Shaping a minibinder against the cyclin Cdc13

The target is the cyclin N-terminal domain of Cdc13, a G2/mitotic-specific cyclin from Schizosaccharomyces pombe: DIFEYLNELEIETMPSPTYMDRQKELAWKMRGILTDWLIEVHSRFRLLPETLFLAVNIIDRFLSLRVCSLNKLQLVGIAALFIASKYEEVMCPSVQNFVYMADGGYDEEEILQAERYILRVLEFNLA

The starting design is a 76-residue minibinder: QNILEILEEAEDPEEGFREVKRLIRRIVGSRKSSIYKEALRLALQYLIAKSEGDEEEMEEVKEKLKAVIKRLEALQ

This is the structural model for those sequences.
Amino acid sequence: DIFEYLNELEIETMPSPTYMDRQKELAWKMRGILTDWLIEVHSRFRLLPETLFLAVNIIDRFLSLRVCSLNKLQLVGIAALFIASKYEEVMCPSVQNFVYMADGGYDEEEILQAERYILRVLEFNLA
Amino acid sequence: QNILEILEEAEDPEEGFREVKRLIRRIVGSRKSSIYKEALRLALQYLIAKSEGDEEEMEEVKEKLKAVIKRLEALQ
Repeated sequence: DIFEYLNELEIETMPSPTYMDRQKELAWKMRGILTDWLIEVHSRFRLLPETLFLAVNIIDRFLSLRVCSLNKLQLVGIAALFIASKYEEVMCPSVQNFVYMADGGYDEEEILQAERYILRVLEFNLA
Repeated sequence: QNILEILEEAEDPEEGFREVKRLIRRIVGSRKSSIYKEALRLALQYLIAKSEGDEEEMEEVKEKLKAVIKRLEALQ
């Protein structure tokens, strides 16, 4: 698959505009549902707009580089917002606040592991 | 060298990151500064390498942190 090969060549810093074509379980509608939910979390935590923008960028870049199952999409979203909060906010909400918003979907260890994995995939290149 | 000491001694990576961010913010004063964001990126990278036991990466990041810390000290 030519798109898998291009991912392995490390297309740095920009999300692919067509990455959803390479996803097996995802479509743009599901990204829309995720981003709508993230807007709700963002509002609840009173985060800065640049935090949400960075989180969406992280999600798009990650999904450009890795195939994600539908049942892990919310975890990617949560972890991306957590990473973005660490970079953009004076006071980043604790990981427990993100666990609470996941409402039983993921625990602290899963969010922290996703954080590390996403950061490794993006090579800590966030801005 | 308070920043490096916090990172090296941190047992809880989340608390270590918060402490370092507090110190860097006090020096720089702006979250939009490129040096602020570079310092945070390196601090996070160090703590993650430490949590994974990757001593080679820890040492590489530590050298980059030393350079950034010199630039931060010049602002004071």

The site has two adjoining parts. The binder's second helix lies along target Lys86 to Val90, where a helix gives way to a loop. Its third helix covers target Tyr87 and Phe124, near the positively charged target residues Arg116 and Arg120.

All structures, and all shifts in binding up or down, come from computation and have not been checked by experiment. Each design is made from the best one so far, called the reference, and compared with it. Residues belong to the binder unless marked as the target's.

Q: What happens with glutamine in place of Arg18 and valine in place of Ile48?

A: Predicted binding is stronger, and this design becomes the reference. Arg18, on helix 2, has no stable partner, whereas Gln18 hydrogen-bonds to the backbone of target Val90 and rests against target Met91. On helix 3, Val48 meets target Arg116 and Phe124 just as isoleucine does. Glutamine seems the likelier contributor, though the replacements arrive together.

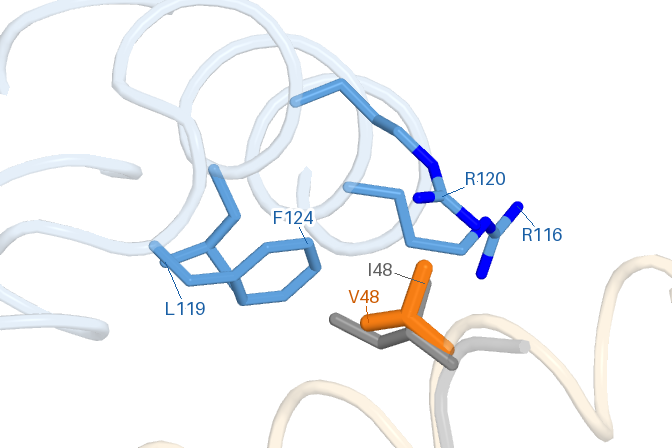
Valine in place of Ile48 near target Arg116 and Phe124, with the old side chain gray, the new one orange and target residues blue. In every panel, a dashed line is a polar contact in that particular model; the text follows the consensus of the predictions, so the two can differ.

Q: How about glutamine in place of Phe17, leucine in place of Arg25 and aspartate in place of Val48?

A: The design is predicted to bind far worse, and it cannot be placed reliably on the target. In the reference, Phe17 lies against target Lys86, Arg25 against target Val90, and Val48 against target Arg116 and Phe124. Making two nonpolar side chains polar may undermine that packing.

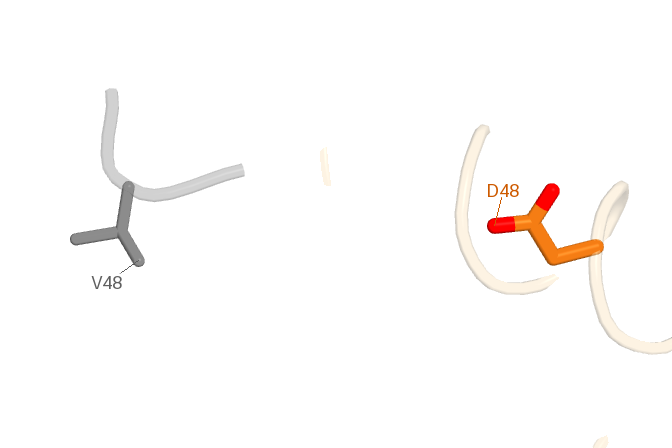
Aspartate in place of Val48, with the old binder laid over the new pose and no target residue near enough to draw.

Q: What about serine in place of Lys21 and methionine in place of Val48?

A: The modelled interface deteriorates sharply. Methionine reaches further, adding target Arg120, but the short serine loses lysine's hydrogen bonds to the backbone of target Lys86 and Glu89. Gln18 also lets go of the target loop, so a loosened helix 2 may be the problem.

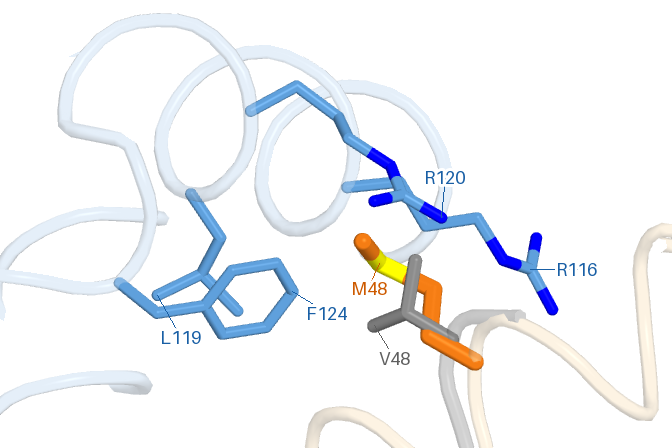
Methionine in place of Val48, beside target Arg116, Arg120 and Phe124.

Q: What do leucine in place of Arg22 and methionine in place of Gln45 do?

A: They are predicted to strengthen binding slightly, and both join the reference. Leu22 grazes target Val90 and Met91, where arginine has no lasting contact. Met45 sits against target Phe124 as glutamine does, and its nonpolar side chain plausibly suits the ring better.

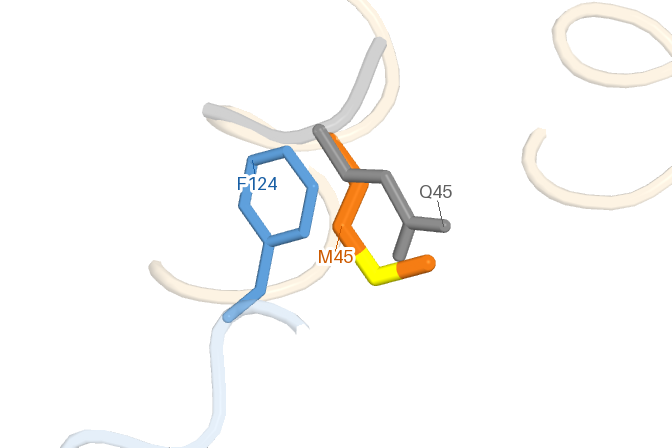
Methionine in place of Gln45, next to target Phe124.

Q: What follows from methionine in place of Glu14 and alanine in place of Glu57?

A: Predicted binding is much weaker, with no dependable bound arrangement. Glu14 on helix 2 forms a salt bridge with target Lys86, and Glu57 on helix 4 forms one with target Arg120. Neutral side chains cannot supply either, which may explain the drop.

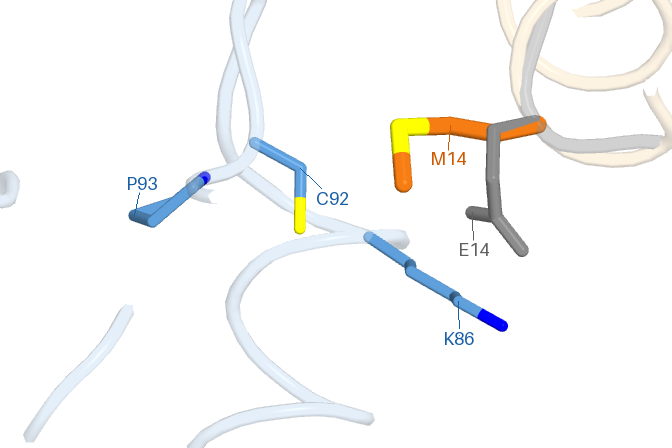
Methionine in place of Glu14, with the old binder overlaid on the new pose and target Lys86, Cys92 and Pro93 shown.

Q: And aspartate in place of Glu52, with tryptophan in place of Glu57?

A: This pair is predicted to destabilize the complex. Asp52 keeps its salt bridge to target Arg120, while Trp57 trades its own for packing against target Arg120 and Phe124. Leu44 also loses target Leu119. The added surface apparently fails to repay these losses.

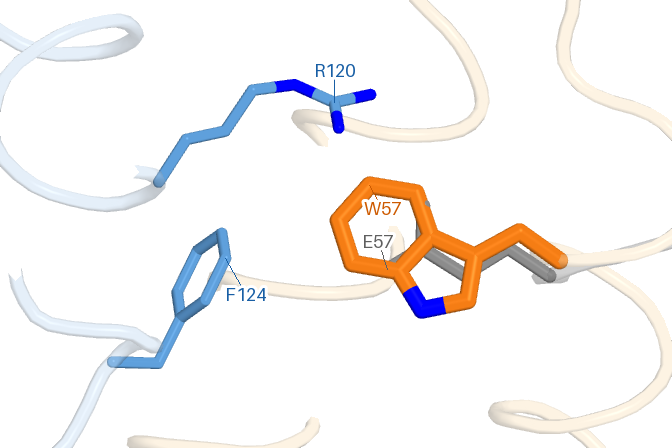
Tryptophan in place of Glu57, by target Arg120 and Phe124.

Q: How does the binder fare with arginine in place of Lys21 and leucine in place of Arg31?

A: It is predicted to bind far worse. Arg31, in the loop after helix 2, forms salt bridges with target Glu50 and Glu88, while leucine only brushes the surface. Arg21 still bonds to the backbone of target Glu89 and Val90 but misses target Lys86, and Gln18 disengages. Either replacement could be responsible.

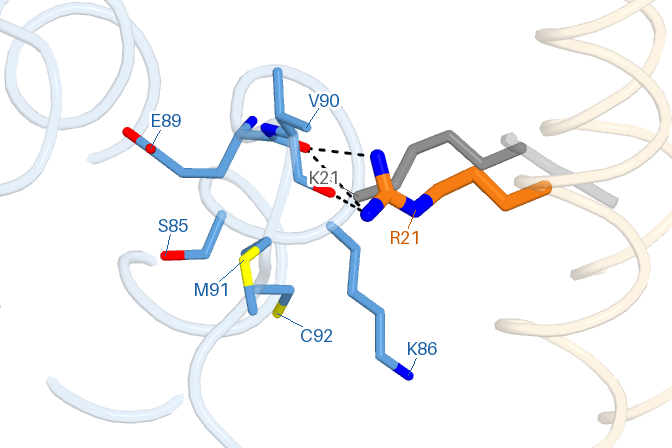
Arginine in place of Lys21, near target Lys86, Glu89 and Val90.

Q: What changes with valine in place of Ile35 and glutamate in place of Ala67?

A: Predicted binding is about the same, so the reference stays. Neither position, on helices 3 and 4, holds onto the target before or after. Arg31 loses its salt bridges here, a hint that they are not indispensable.

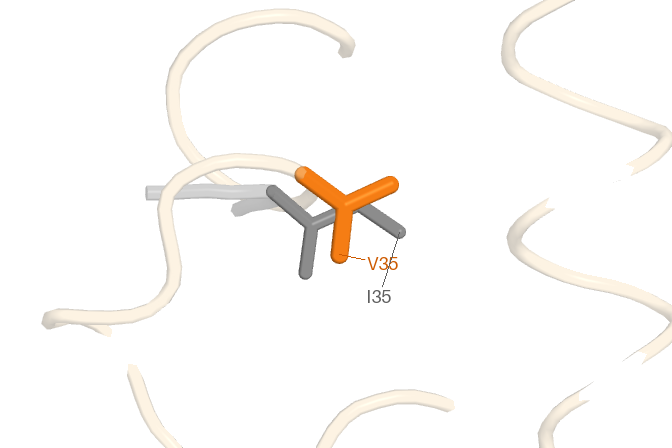
Valine in place of Ile35, with no target residue close enough to show.

Q: What about tyrosine in place of Leu22 and methionine in place of Lys32?

A: The modelled interface deteriorates. Tyrosine gives up leucine's light touch on target Val90 and Met91, and loop position 32 shifts from skimming target Glu50 to skimming target Glu88. These faint contacts explain little, although Leu40 also leaves target Tyr87 and Arg31 loses its salt bridges.

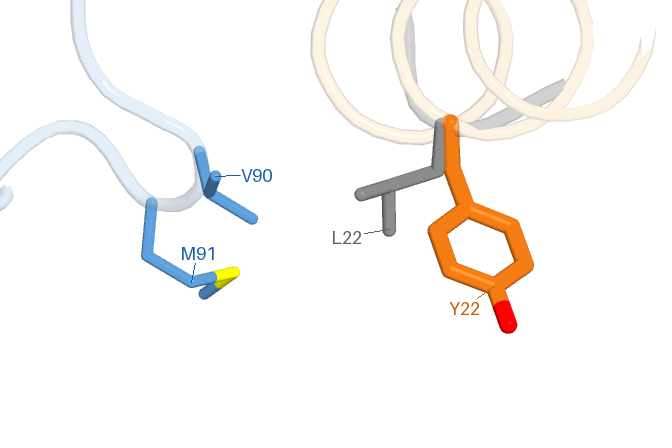
Tyrosine in place of Leu22, with target Val90 and Met91.

Q: What comes of tyrosine in place of both Lys21 and Lys37, plus phenylalanine in place of Met45?

A: These replacements are predicted to weaken binding greatly, leaving no trustworthy pose. In the reference, Lys21 bonds to the target backbone, Lys37 meets target Tyr87 and Ala127, and Met45 covers target Phe124. Three rigid rings may not fit where flexible chains do.

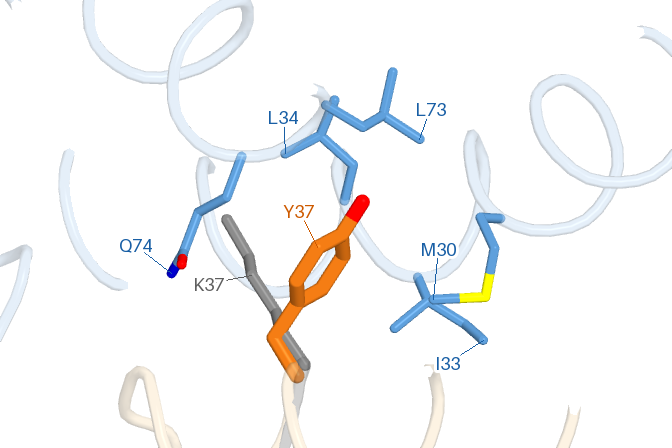
Tyrosine in place of Lys37, with the old binder superimposed on the new pose, near target Met30, Ile33 and Leu73.

Q: What happens with arginine in place of Gln18 and aspartate in place of Glu38?

A: Predicted binding is far weaker. Arginine still touches target Met91 but lacks the hydrogen bond to the backbone of target Val90. Position 38 has no regular partner in either form, which points to Gln18 as the important loss without proving it.

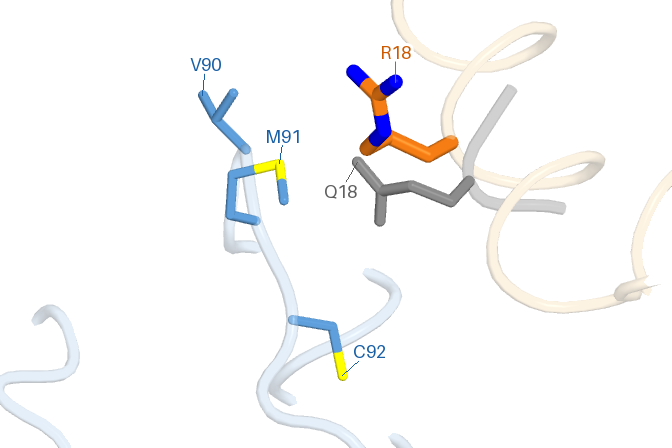
Arginine in place of Gln18, alongside target Val90, Met91 and Cys92.

Q: How about valine in place of both Lys21 and Arg41?

A: Predicted binding hardly changes, and neither replacement is kept. Val21 loses lysine's backbone hydrogen bonds but stays against target Val90. Val41, on helix 3, leaves target Phe124 for target Tyr87. This packing, with a new bond from Gln18 to the backbone of target Cys92, may compensate.

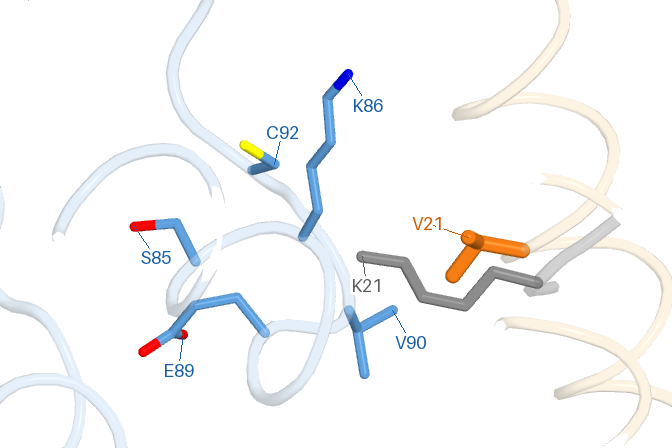
Valine in place of Lys21, near target Lys86, Glu89 and Val90.

Q: What do isoleucine in place of Glu14 and lysine in place of Arg31 do?

A: They are predicted to destabilize the complex severely. Isoleucine nestles against target Phe82, Lys86 and Cys92 and removes a like-charge encounter with target Glu115, but it forfeits the salt bridge to target Lys86. Lys31 pairs with target Glu88 and loses target Glu50. Charge at position 14 may matter more than extra packing.

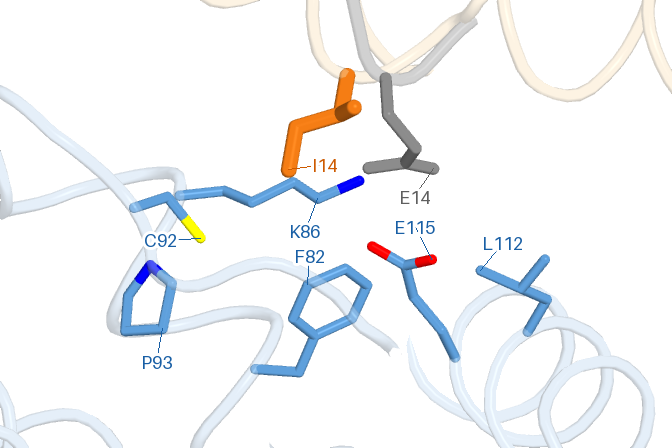
Isoleucine in place of Glu14, among target Phe82, Lys86, Cys92 and Glu115.

Q: And tyrosine in place of Lys21, with leucine in place of Glu57?

A: The design is predicted to bind much worse. Tyrosine lies against target Glu89 and Val90 but keeps a backbone hydrogen bond only to the former. Leucine scarcely reaches target Arg120, so that salt bridge disappears. Both losses could contribute.

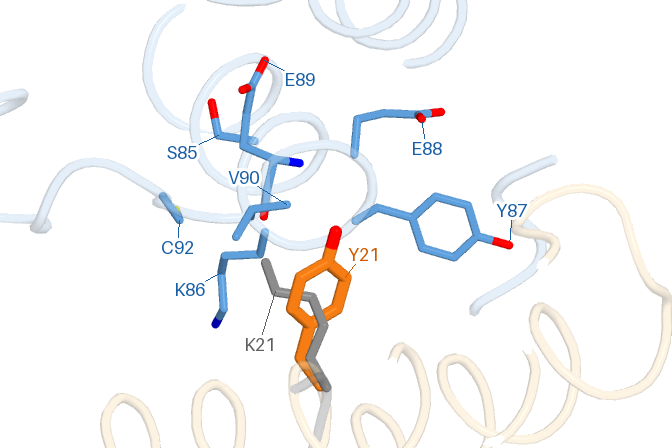
Tyrosine in place of Lys21, beside target Lys86, Glu89 and Val90.

Q: What about tryptophan in place of Gln18 and phenylalanine in place of Arg41?

A: Predicted binding is far weaker, and the binder's placement becomes uncertain. The reference side chains hydrogen-bond to the backbone of target Val90 and Phe124, respectively. Bulky rings probably cannot reproduce that geometry.

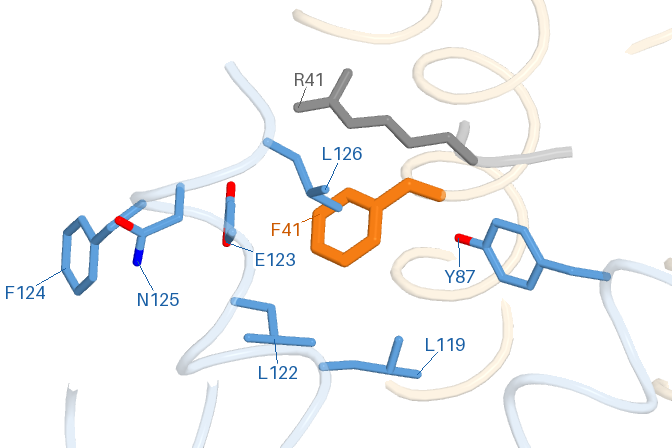
Phenylalanine in place of Arg41, with target Tyr87, Leu119 and Phe124.

Q: What follows from methionine in place of Lys21 and isoleucine in place of Val48?

A: The pair is predicted to weaken binding sharply, and no convincing complex emerges. Methionine cannot donate lysine's hydrogen bonds to the target backbone. Isoleucine fits against target Arg116 and Phe124 in the starting design, so suspicion falls on Met21. Yet Val21 also lacks those bonds, so their loss is not a full explanation.

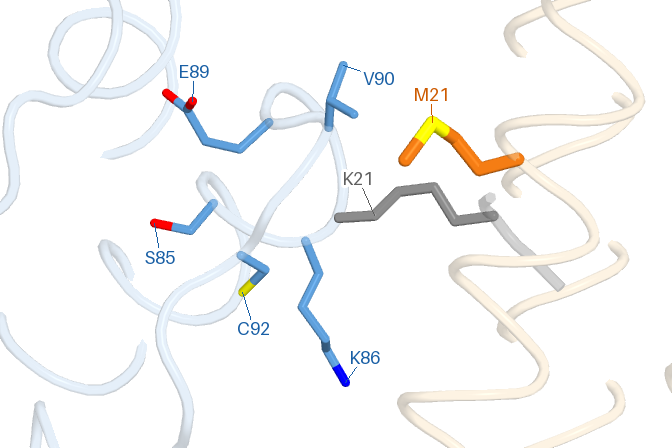
Methionine in place of Lys21, by target Lys86, Glu89 and Val90.

Q: How does the binder fare with tyrosine in place of Arg25, threonine in place of Lys32 and histidine in place of Lys37?

A: It is predicted to bind better and becomes the reference. Tyr25 maintains the contact with target Val90, and Thr32 drops a marginal one with target Glu50. His37 packs against target Tyr87, where Lys37 offers a backbone hydrogen bond. Gln18 gains a bond to the backbone of target Cys92, while Glu14 and Arg31 reach target Leu112 and Leu48, respectively. Broader packing may explain the gain, but no single replacement can be credited.

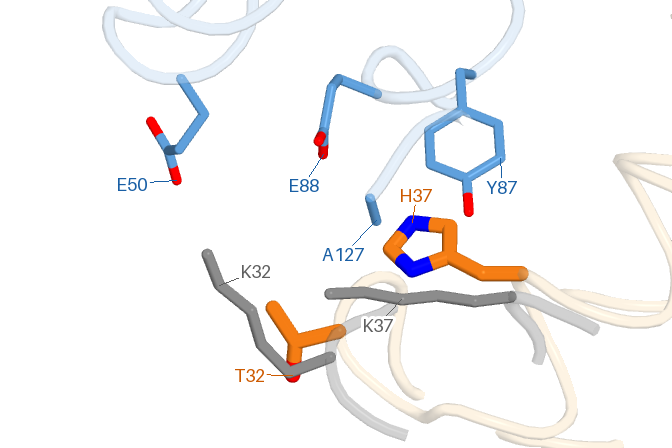
Histidine in place of Lys37 and threonine in place of Lys32, with target Glu50, Tyr87, Glu88 and Ala127.

Q: What happens with aspartate in place of Phe17, glutamate in place of Lys21 and tryptophan in place of Ala49?

A: The modelled interface deteriorates badly, with no settled pose. Phe17's ring is no longer available to target Lys86, and glutamate is ill suited to the backbone carbonyls that lysine engages. Tryptophan may also crowd target Arg120, which Ala49 just reaches.

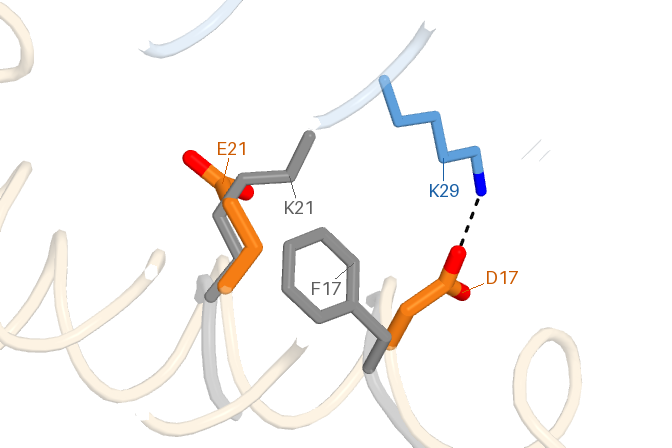
Glutamate in place of Lys21 and aspartate in place of Phe17, with the old binder laid over the new pose and target Lys29 shown.

Q: What changes with proline in place of Gln1 and valine in place of Leu40?

A: Predicted binding is essentially unchanged, and the reference stands. Position 1 makes no persistent contact either way, and valine preserves leucine's packing against target Tyr87, suggesting some freedom in size there.

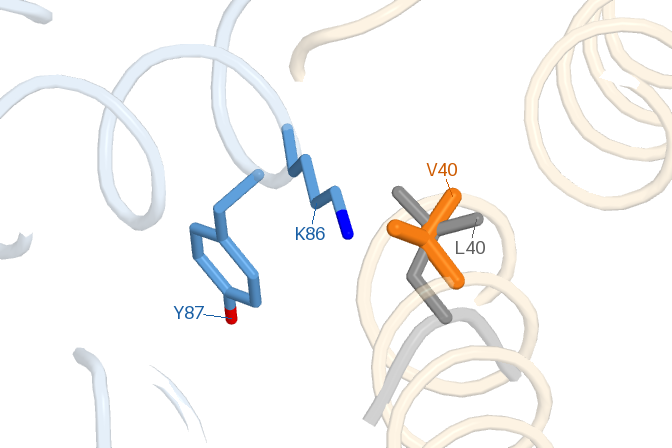
Valine in place of Leu40, near target Lys86 and Tyr87.

The best design overall carries Gln18, Leu22, Tyr25, Thr32, His37, Met45 and Val48, and is predicted to bind far better than the start: QNILEILEEAEDPEEGFQEVKLLIYRIVGSRTSSIYHEALRLALMYLVAKSEGDEEEMEEVKEKLKAVIKRLEALQ

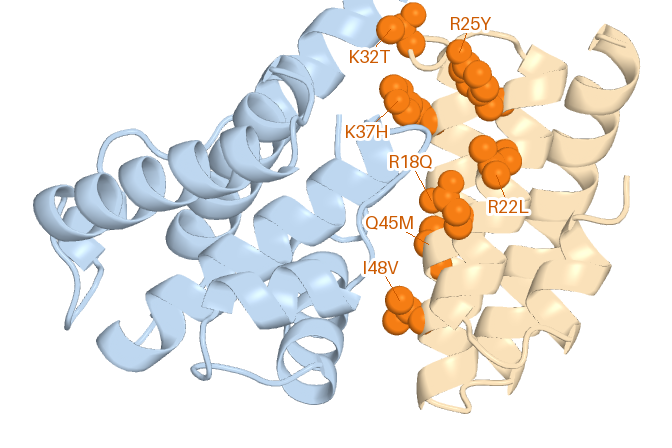
The final complex, with the target pale blue, the binder pale orange and side chains that differ from the start as orange spheres.

The predictions favor a binder that hydrogen-bonds to the target's loop backbone and covers the nonpolar surface nearby. On helix 2, that means glutamine at 18 and lysine at 21, with Phe17, Leu22 and Tyr25 against target Lys86, Met91 and Val90, respectively. Valine at 21 is tolerated alongside Val41. On helix 3, His37 and an aliphatic residue at 40 suit target Tyr87, while Arg41, Leu44, Met45 and a compact Val48 cover target Phe124.

Around this core, the predictions favor matched charges: Glu14 for target Lys86, Arg31 for target Glu50, and glutamates at 52 and 57 for target Arg120. They disfavor designs that neutralize 14 or 57, put acids at 17, 21 or 48, or bring large rings to 18, 21 or 41. Because the replacements come in groups, each of these preferences remains an inference.